Researcher: The target is a bacterial polymerase nucleotidyl transferase domain-containing protein: MAKRKVKAAIEFLERCLKEGGVTPSRIILFGSQAKGKATKESDIDVVIISEDFRNKDILQRAAMTKDAEVRTLKKFMIPLDIVTLTPEENNTSLITAYTQDADVVSAK

The starting binder is a nanobody, numbered sequentially along its chain: QVQLQESGGGLVQAGGSLRLSCAASGNTSSISLSGWYRQAPGKEREFVAGITRVFTNYADSVKGRFTISRDNAKNTVYLQMNSLKPEDTAVYYCAATLRGTHELYWGQGTQVTVSS

In silico complex, binder last:
Amino acid sequence: MAKRKVKAAIEFLERCLKEGGVTPSRIILFGSQAKGKATKESDIDVVIISEDFRNKDILQRAAMTKDAEVRTLKKFMIPLDIVTLTPEENNTSLITAYTQDADVVSAK
Amino acid sequence: QVQLQESGGGLVQAGGSLRLSCAASGNTSSISLSGWYRQAPGKEREFVAGITRVFTNYADSVKGRFTISRDNAKNTVYLQMNSLKPEDTAVYYCAATLRGTHELYWGQGTQVTVSS
């Protein structure tokens, strides 16, 4: 049940991001939600990977994702912990040591 | 509410090193990302380095010279600045955002002056 709510929240987040002009190439779940150790009050920890973050600093990226984050919080009542990466940054990050793929973009 | 307090600034000769600290207090468990920005006189504030639980990144102008790190037990983020240049002279600001609400907080800044 918690897994289905998390998946629904990620799908809603993706929709909100697209409406706001951010096109994710992947959305990756990490942290306690990824490892199956989540409680009801656990955050949803996600990495958003997008080319739209190129040449954007951390505050610019935060502004680009703010509406989607706030709307998702209001709908699902679970806080998000969002990391924003370009595809290039994702290739060089340590993220793979801490993540499990909950890839809403690829969940066909 | 989160409060951020920078320290470690000062005057240093070119080629020298400084370590800045950003101590966070208040609702620190909600912090999702932290970063350093700087503002030279007459210029816009610019990004220096950022850190999350899983990722760090740097402005091109500081890559290889500056290292951001975090001590979660002390709720403190550090900026180790090596090989300092006069163009690094600026007021350095710590920034943090909260998860969920996306609230943004800034410290008051610490002056770094690099003499040639």

Modeller: All the structures and binding effects here are computer predictions, not measurements.

Researcher: What does the replacement S34→L do in the binder's CDR1?

Modeller: It is predicted to be harmful. Serine only grazes target I58, and with leucine the binder has no reliable docked position. There may be too little room for the larger side chain. The starting design remains the running best.

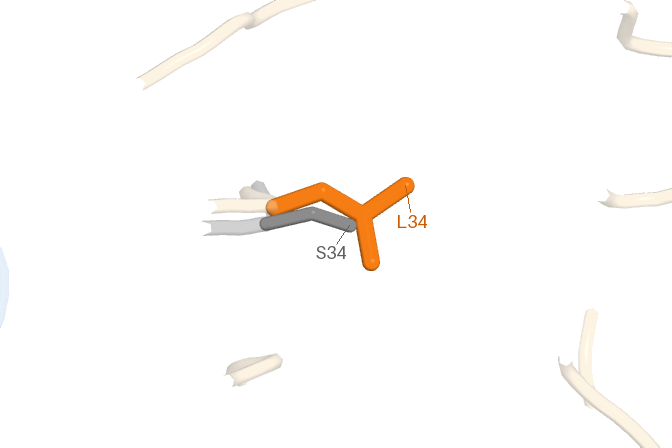
Binder S34→L, with no target residue near enough to draw; close-ups show old side chains in gray, new ones in orange and target residues in blue. Here and below, any dashes link polar atoms that lie close in one sampled model; the text counts only contacts that most of the models share.

Researcher: What about S32→G and L33→V in CDR1, with T52→Q in CDR2?

Modeller: Predicted affinity rises, and this mutant becomes the running best. Binder G32 gives up a faint contact with target D81, while V33 keeps target I58 and adds L59. Where threonine only brushed target V83, the longer Q52 rests against I58 and V83 and hydrogen-bonds to the I82 backbone. An amide suits such an exposed strand, though the gain cannot be assigned to any one replacement.

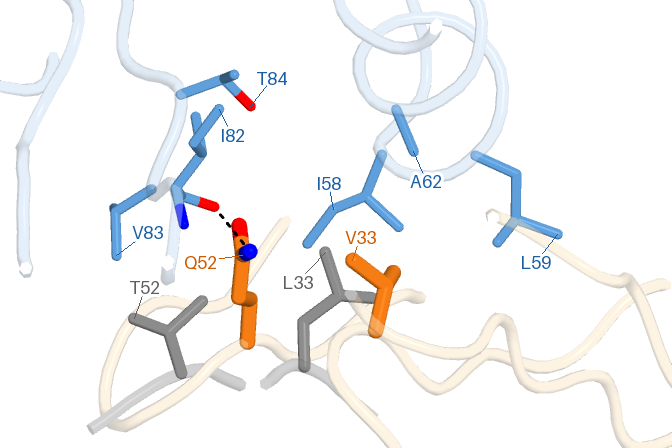
Binder T52→Q and L33→V with target I58, L59, I82 and V83.

Researcher: Building on that, what do Q52→V, R53→W and N57→E do in CDR2?

Modeller: The mutant is predicted to bind far more weakly. Binder V52 keeps the nonpolar contacts but cannot bond to the target's I82 backbone, and W53 loses the salt bridges to target D45 and D81. Binder N57 hydrogen-bonded to target E89, whereas E57, despite bonding to the I58 backbone, puts a like charge beside it. Any of these could contribute.

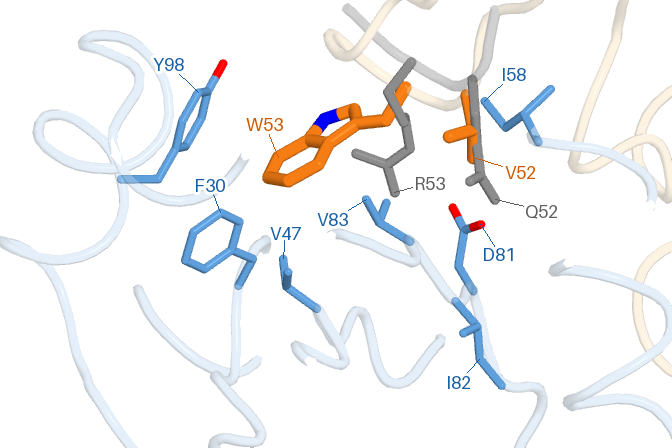
Binder R53→W and Q52→V with target F30, D81, I82, V83 and Y98.

Researcher: And T101→W in CDR3?

Modeller: It is predicted to be neutral, so the running best keeps threonine. That side chain skims target K66, and tryptophan only skims K66 and V70, while binder H102 loses hold of target A62. The large ring seems to find no pocket.

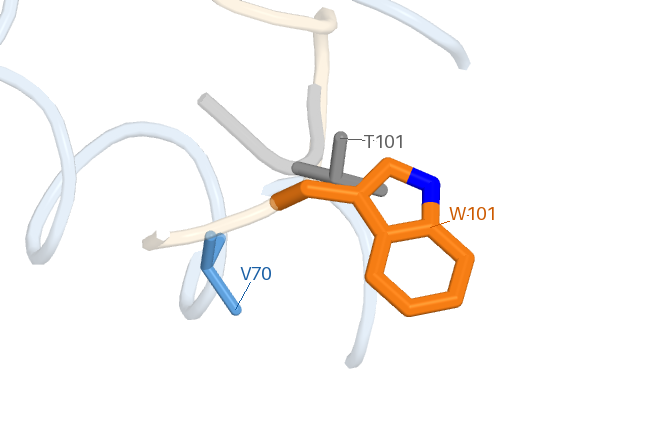
Binder T101→W beside target V70.

Researcher: How does Q52→R fare alone?

Modeller: It is predicted to weaken binding. Arginine keeps the bond to the target's I82 backbone and adds a salt bridge to D81, but leaves I58 and V83. The new charge pair apparently does not repay the lost nonpolar contact.

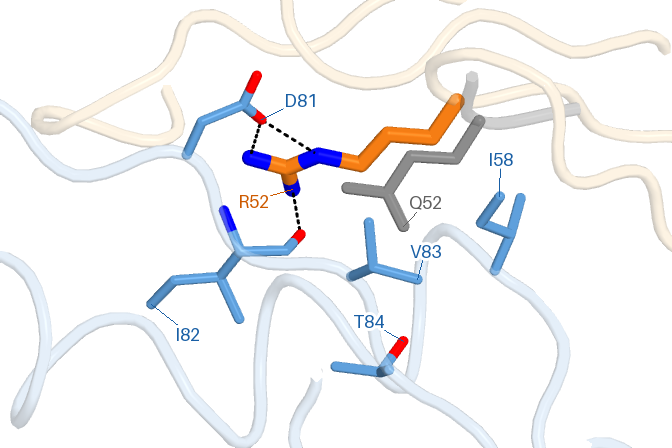
Binder Q52→R with target I58, D81, I82 and V83.

Researcher: Suppose G50→K in CDR2 comes with G100→L and L104→V in CDR3?

Modeller: That is predicted to be severely deleterious, and no dependable complex emerges. Beforehand, binder G50 and L104 lightly touch target I58 and L59 respectively, and the G100 backbone hydrogen-bonds to target E69. Replacing glycines could crowd the interface, but this mutant cannot tell us which change matters.

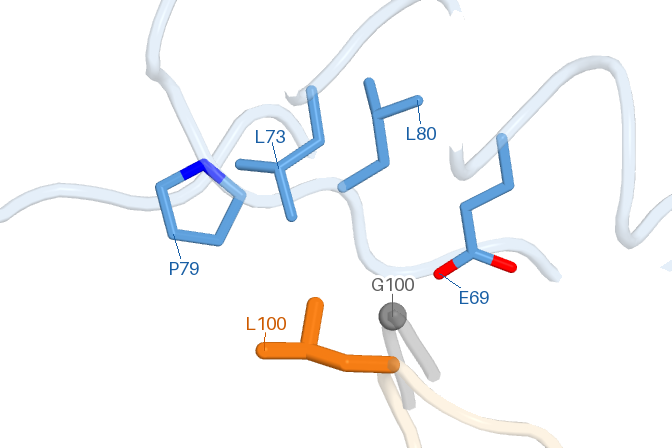
Binder G100→L with target E69, L73, P79 and L80.

Researcher: What about just G50→A?

Modeller: Predicted affinity falls. The added methyl makes firmer contact with target I58 than glycine does, yet binder R53 loses target F30. I infer that even a small side chain here disturbs how the loop sits.

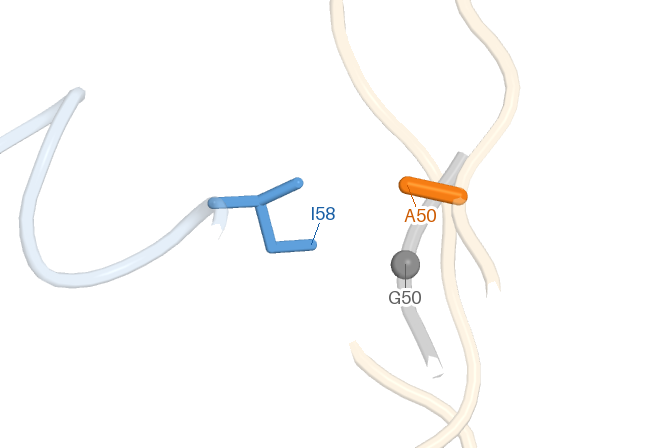
Binder G50→A beside target I58.

Researcher: And R53→P?

Modeller: It is predicted to be harmless, though no improvement, and the running best keeps arginine. Proline touches target V83 but gives up the salt bridges to D45 and D81, the hydrogen bond to Y98 and the contact with F30. Those bridges may be worth little overall, since pairing charges means stripping water from them.

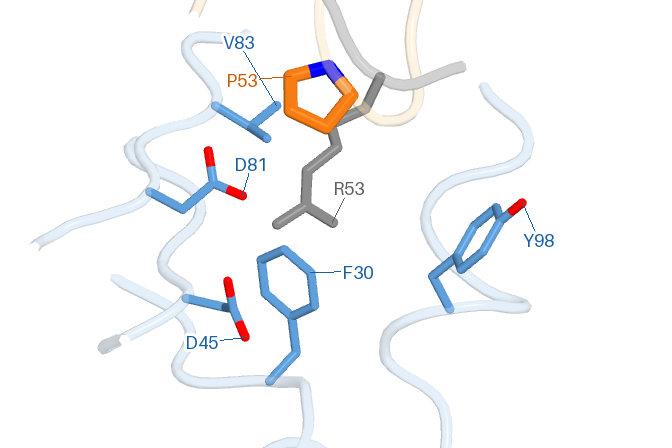
Binder R53→P with target F30, D45, D81, V83 and Y98.

Researcher: What happens with Q52→E, R53→N and H102→Q together?

Modeller: This mutant is predicted to bind more weakly. Binder E52 loses target I58 and the I82 backbone bond, and brings a negative charge near D81. Binder N53 swaps its salt bridges for a hydrogen bond to D81. In CDR3, Q102 retains target K66 but loses A62 and E69. Repulsion at binder position 52 is a plausible cause, but is not isolated.

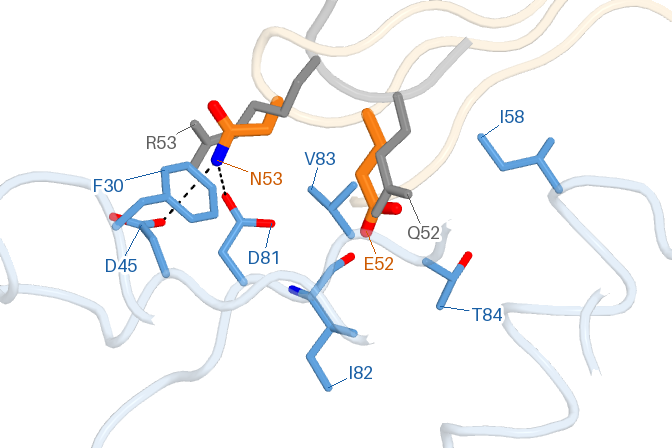
Binder R53→N and Q52→E with target D45, I58, D81, I82 and V83.

Researcher: And G50→M with R53→V?

Modeller: Predicted affinity falls sharply, leaving no trustworthy binding arrangement to inspect. Since binder position 53 tolerates proline while position 50 suffers even from alanine, I suspect methionine crowding the space by target I58.

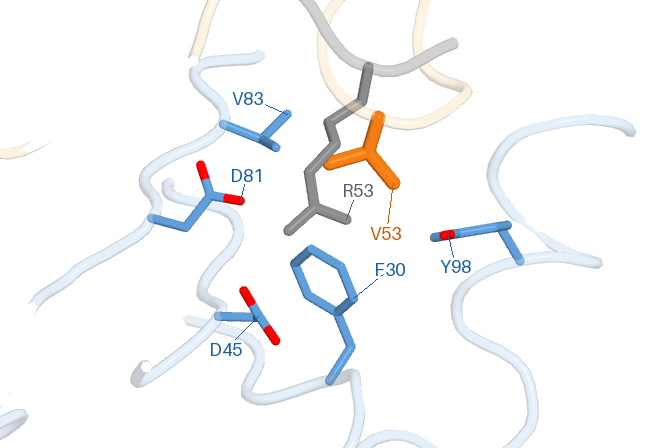
Binder R53→V with target F30, D45, D81, V83 and Y98.

Researcher: What does F55→V do in CDR2?

Modeller: It is predicted to be neutral and is not carried forward. Phenylalanine lies against target V83, L85, I95 and Y98, while valine just reaches V83, L85 and I95. The contacts do not explain why that loss costs so little.

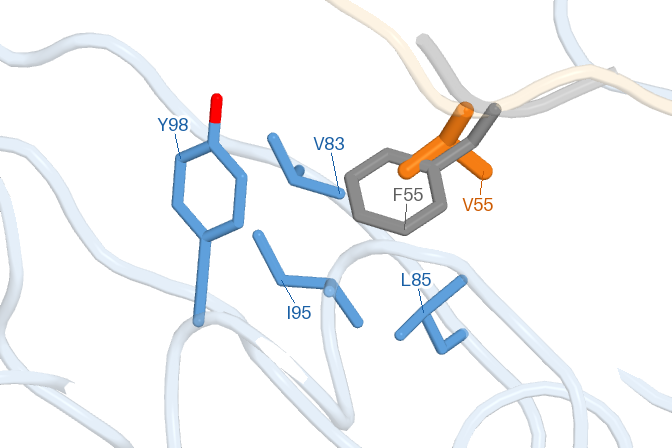
Binder F55→V with target V83, L85, I95 and Y98.

Researcher: How about I51→F in the same loop?

Modeller: Predicted affinity holds about level, so isoleucine stays. Either side chain makes only glancing contact with target I58, which suggests that the extra bulk goes unused at the interface.

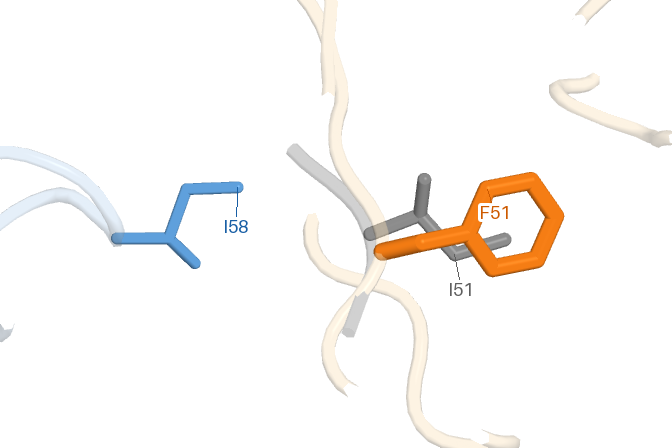
Binder I51→F beside target I58.

Researcher: And G50→T?

Modeller: It is predicted to be very harmful. Threonine presses against target I58 where glycine hardly reached it, and the binder's framework Y37 shifts onto I58, losing its hydrogen bond to target D57. With alanine, this suggests that the absence of a side chain lets the surfaces settle together.

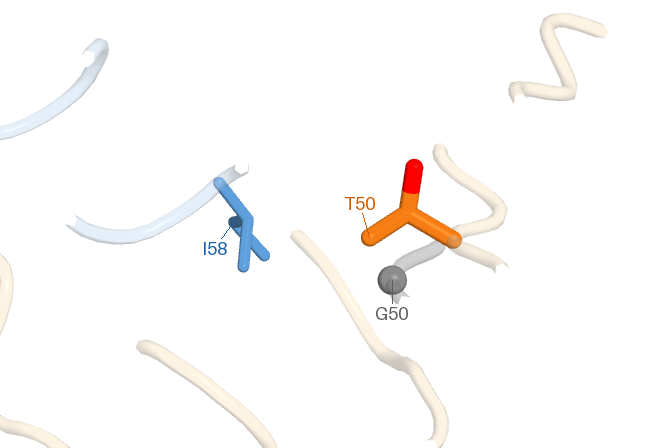
Binder G50→T beside target I58.

Researcher: What comes of N57→H with G100→L?

Modeller: The pair is predicted to be harmless, without displacing the running best. Binder H57 preserves the hydrogen bond to target E89 and adds contact with I58. Binder L100 trades a backbone bond to target E69 for contact with P79. Leucine can therefore be accommodated here, which points toward G50→K in the earlier mutant containing both.

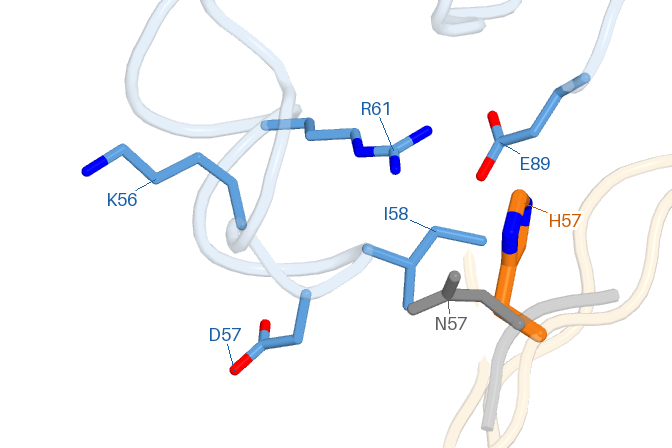
Binder N57→H with target D57, I58 and E89.

Researcher: What about V54→F with N57→Q, both in CDR2?

Modeller: Together they are predicted to strengthen binding, giving a new running best. Binder V54 touched only target Y98, whereas F54 spans F30, V83, I95 and Y98, a hydrophobic patch suited to an aromatic ring. Binder Q57 leaves target E89 to hydrogen-bond with the K56 and I58 backbones and lie against D57. Either replacement, or both, could supply the gain.

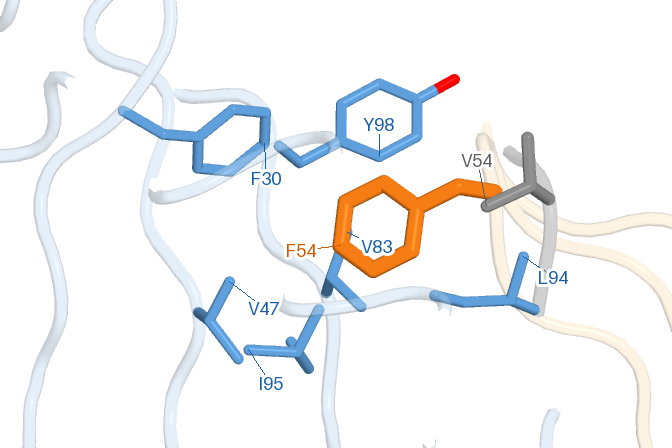
Binder V54→F with target F30, V83, I95 and Y98.

Researcher: From there, what does Q57→A do?

Modeller: It is predicted to be deleterious. Alanine has no lasting contact with the target, so the bonds to the K56 and I58 backbones disappear, and binder Q52 also slips off I58. This supports a real role for glutamine's reach and amide group.

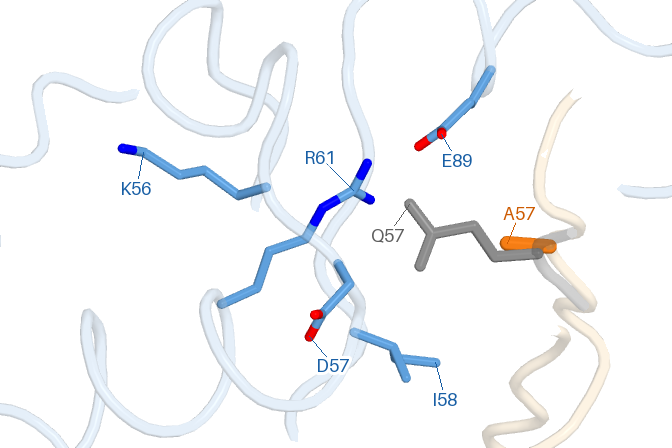
Binder Q57→A with target K56, D57 and I58.

Researcher: And L104→D in CDR3?

Modeller: This is predicted to be beneficial and joins the running best. Leucine only brushed target L59, and aspartate makes no stable contact. Elsewhere, binder R99 gains a salt bridge to target D43, binder Q57 settles against target I58, and binder H102 meets target V70 while losing its hydrogen bonds to A62 and E69. The effect seems indirect, perhaps through repositioning CDR3.

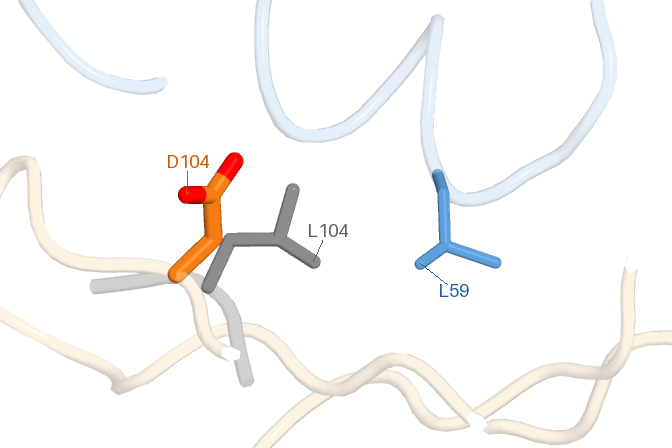
Binder L104→D beside target L59.

Researcher: What about R53→G in CDR2 with T97→S and E103→D in CDR3?

Modeller: Predicted affinity is essentially unchanged, so none is kept. Binder G53 loses target F30, V83 and the salt bridges to D45 and D81. Binder S97 replaces slight contacts with target L59 and A62 with a hydrogen bond to K66, and position 103 stays off the target. Gains may offset losses, but arginine again looks dispensable.

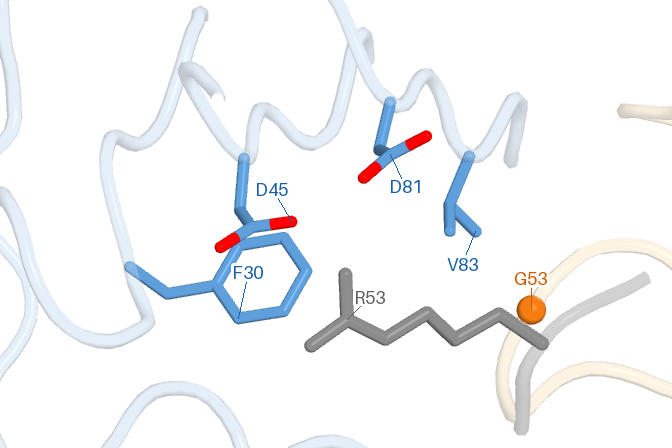
Binder R53→G with target F30, D45, D81 and V83.

Researcher: Which design comes out best overall?

Modeller: The one carrying S32→G, L33→V, T52→Q, V54→F, N57→Q and L104→D. Its interface is modelled with confidence, and it is predicted to bind far more tightly than the start: QVQLQESGGGLVQAGGSLRLSCAASGNTSSIGVSGWYRQAPGKEREFVAGIQRFFTQYADSVKGRFTISRDNAKNTVYLQMNSLKPEDTAVYYCAATLRGTHEDYWGQGTQVTVSS

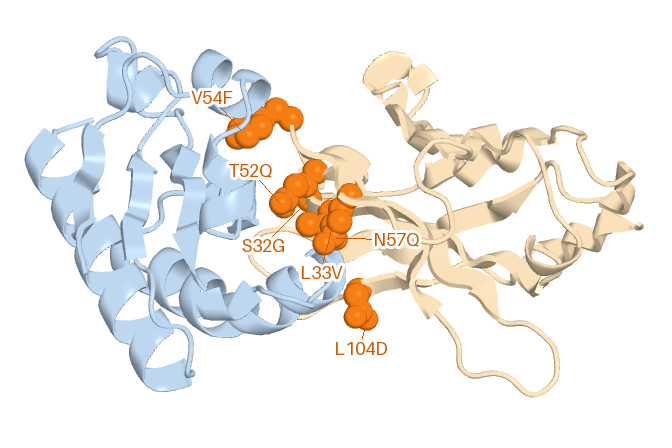
The final complex, with the target pale blue, the binder pale orange and side chains that differ from the start as orange spheres.

Researcher: So what does this target want from a binder?

Modeller: The predictions favor nonpolar cover for two areas. Target I58 and L59 are met by binder V33, with framework Y37 and F47 against the adjoining D57. The patch of target F30, V83, I95 and Y98 takes an aromatic ring at binder position 54. They also favor glutamines at binder positions 52 and 57, long, uncharged side chains that bond to the target's backbone while lying against I58.

CDR3 reaches target D43 through R99 and the helix bearing K66, E69 and V70 through backbone bonds and H102, with aspartate preferred over leucine at binder position 104. Binder positions 51, 53, 55 and 101 tolerate some change, so extra bulk or salt bridges need not raise predicted affinity. The predictions argue against leucine at binder position 34, charge at 52, alanine at 57, probably acidic groups beside target D81 or E89, and most consistently any replacement of binder G50.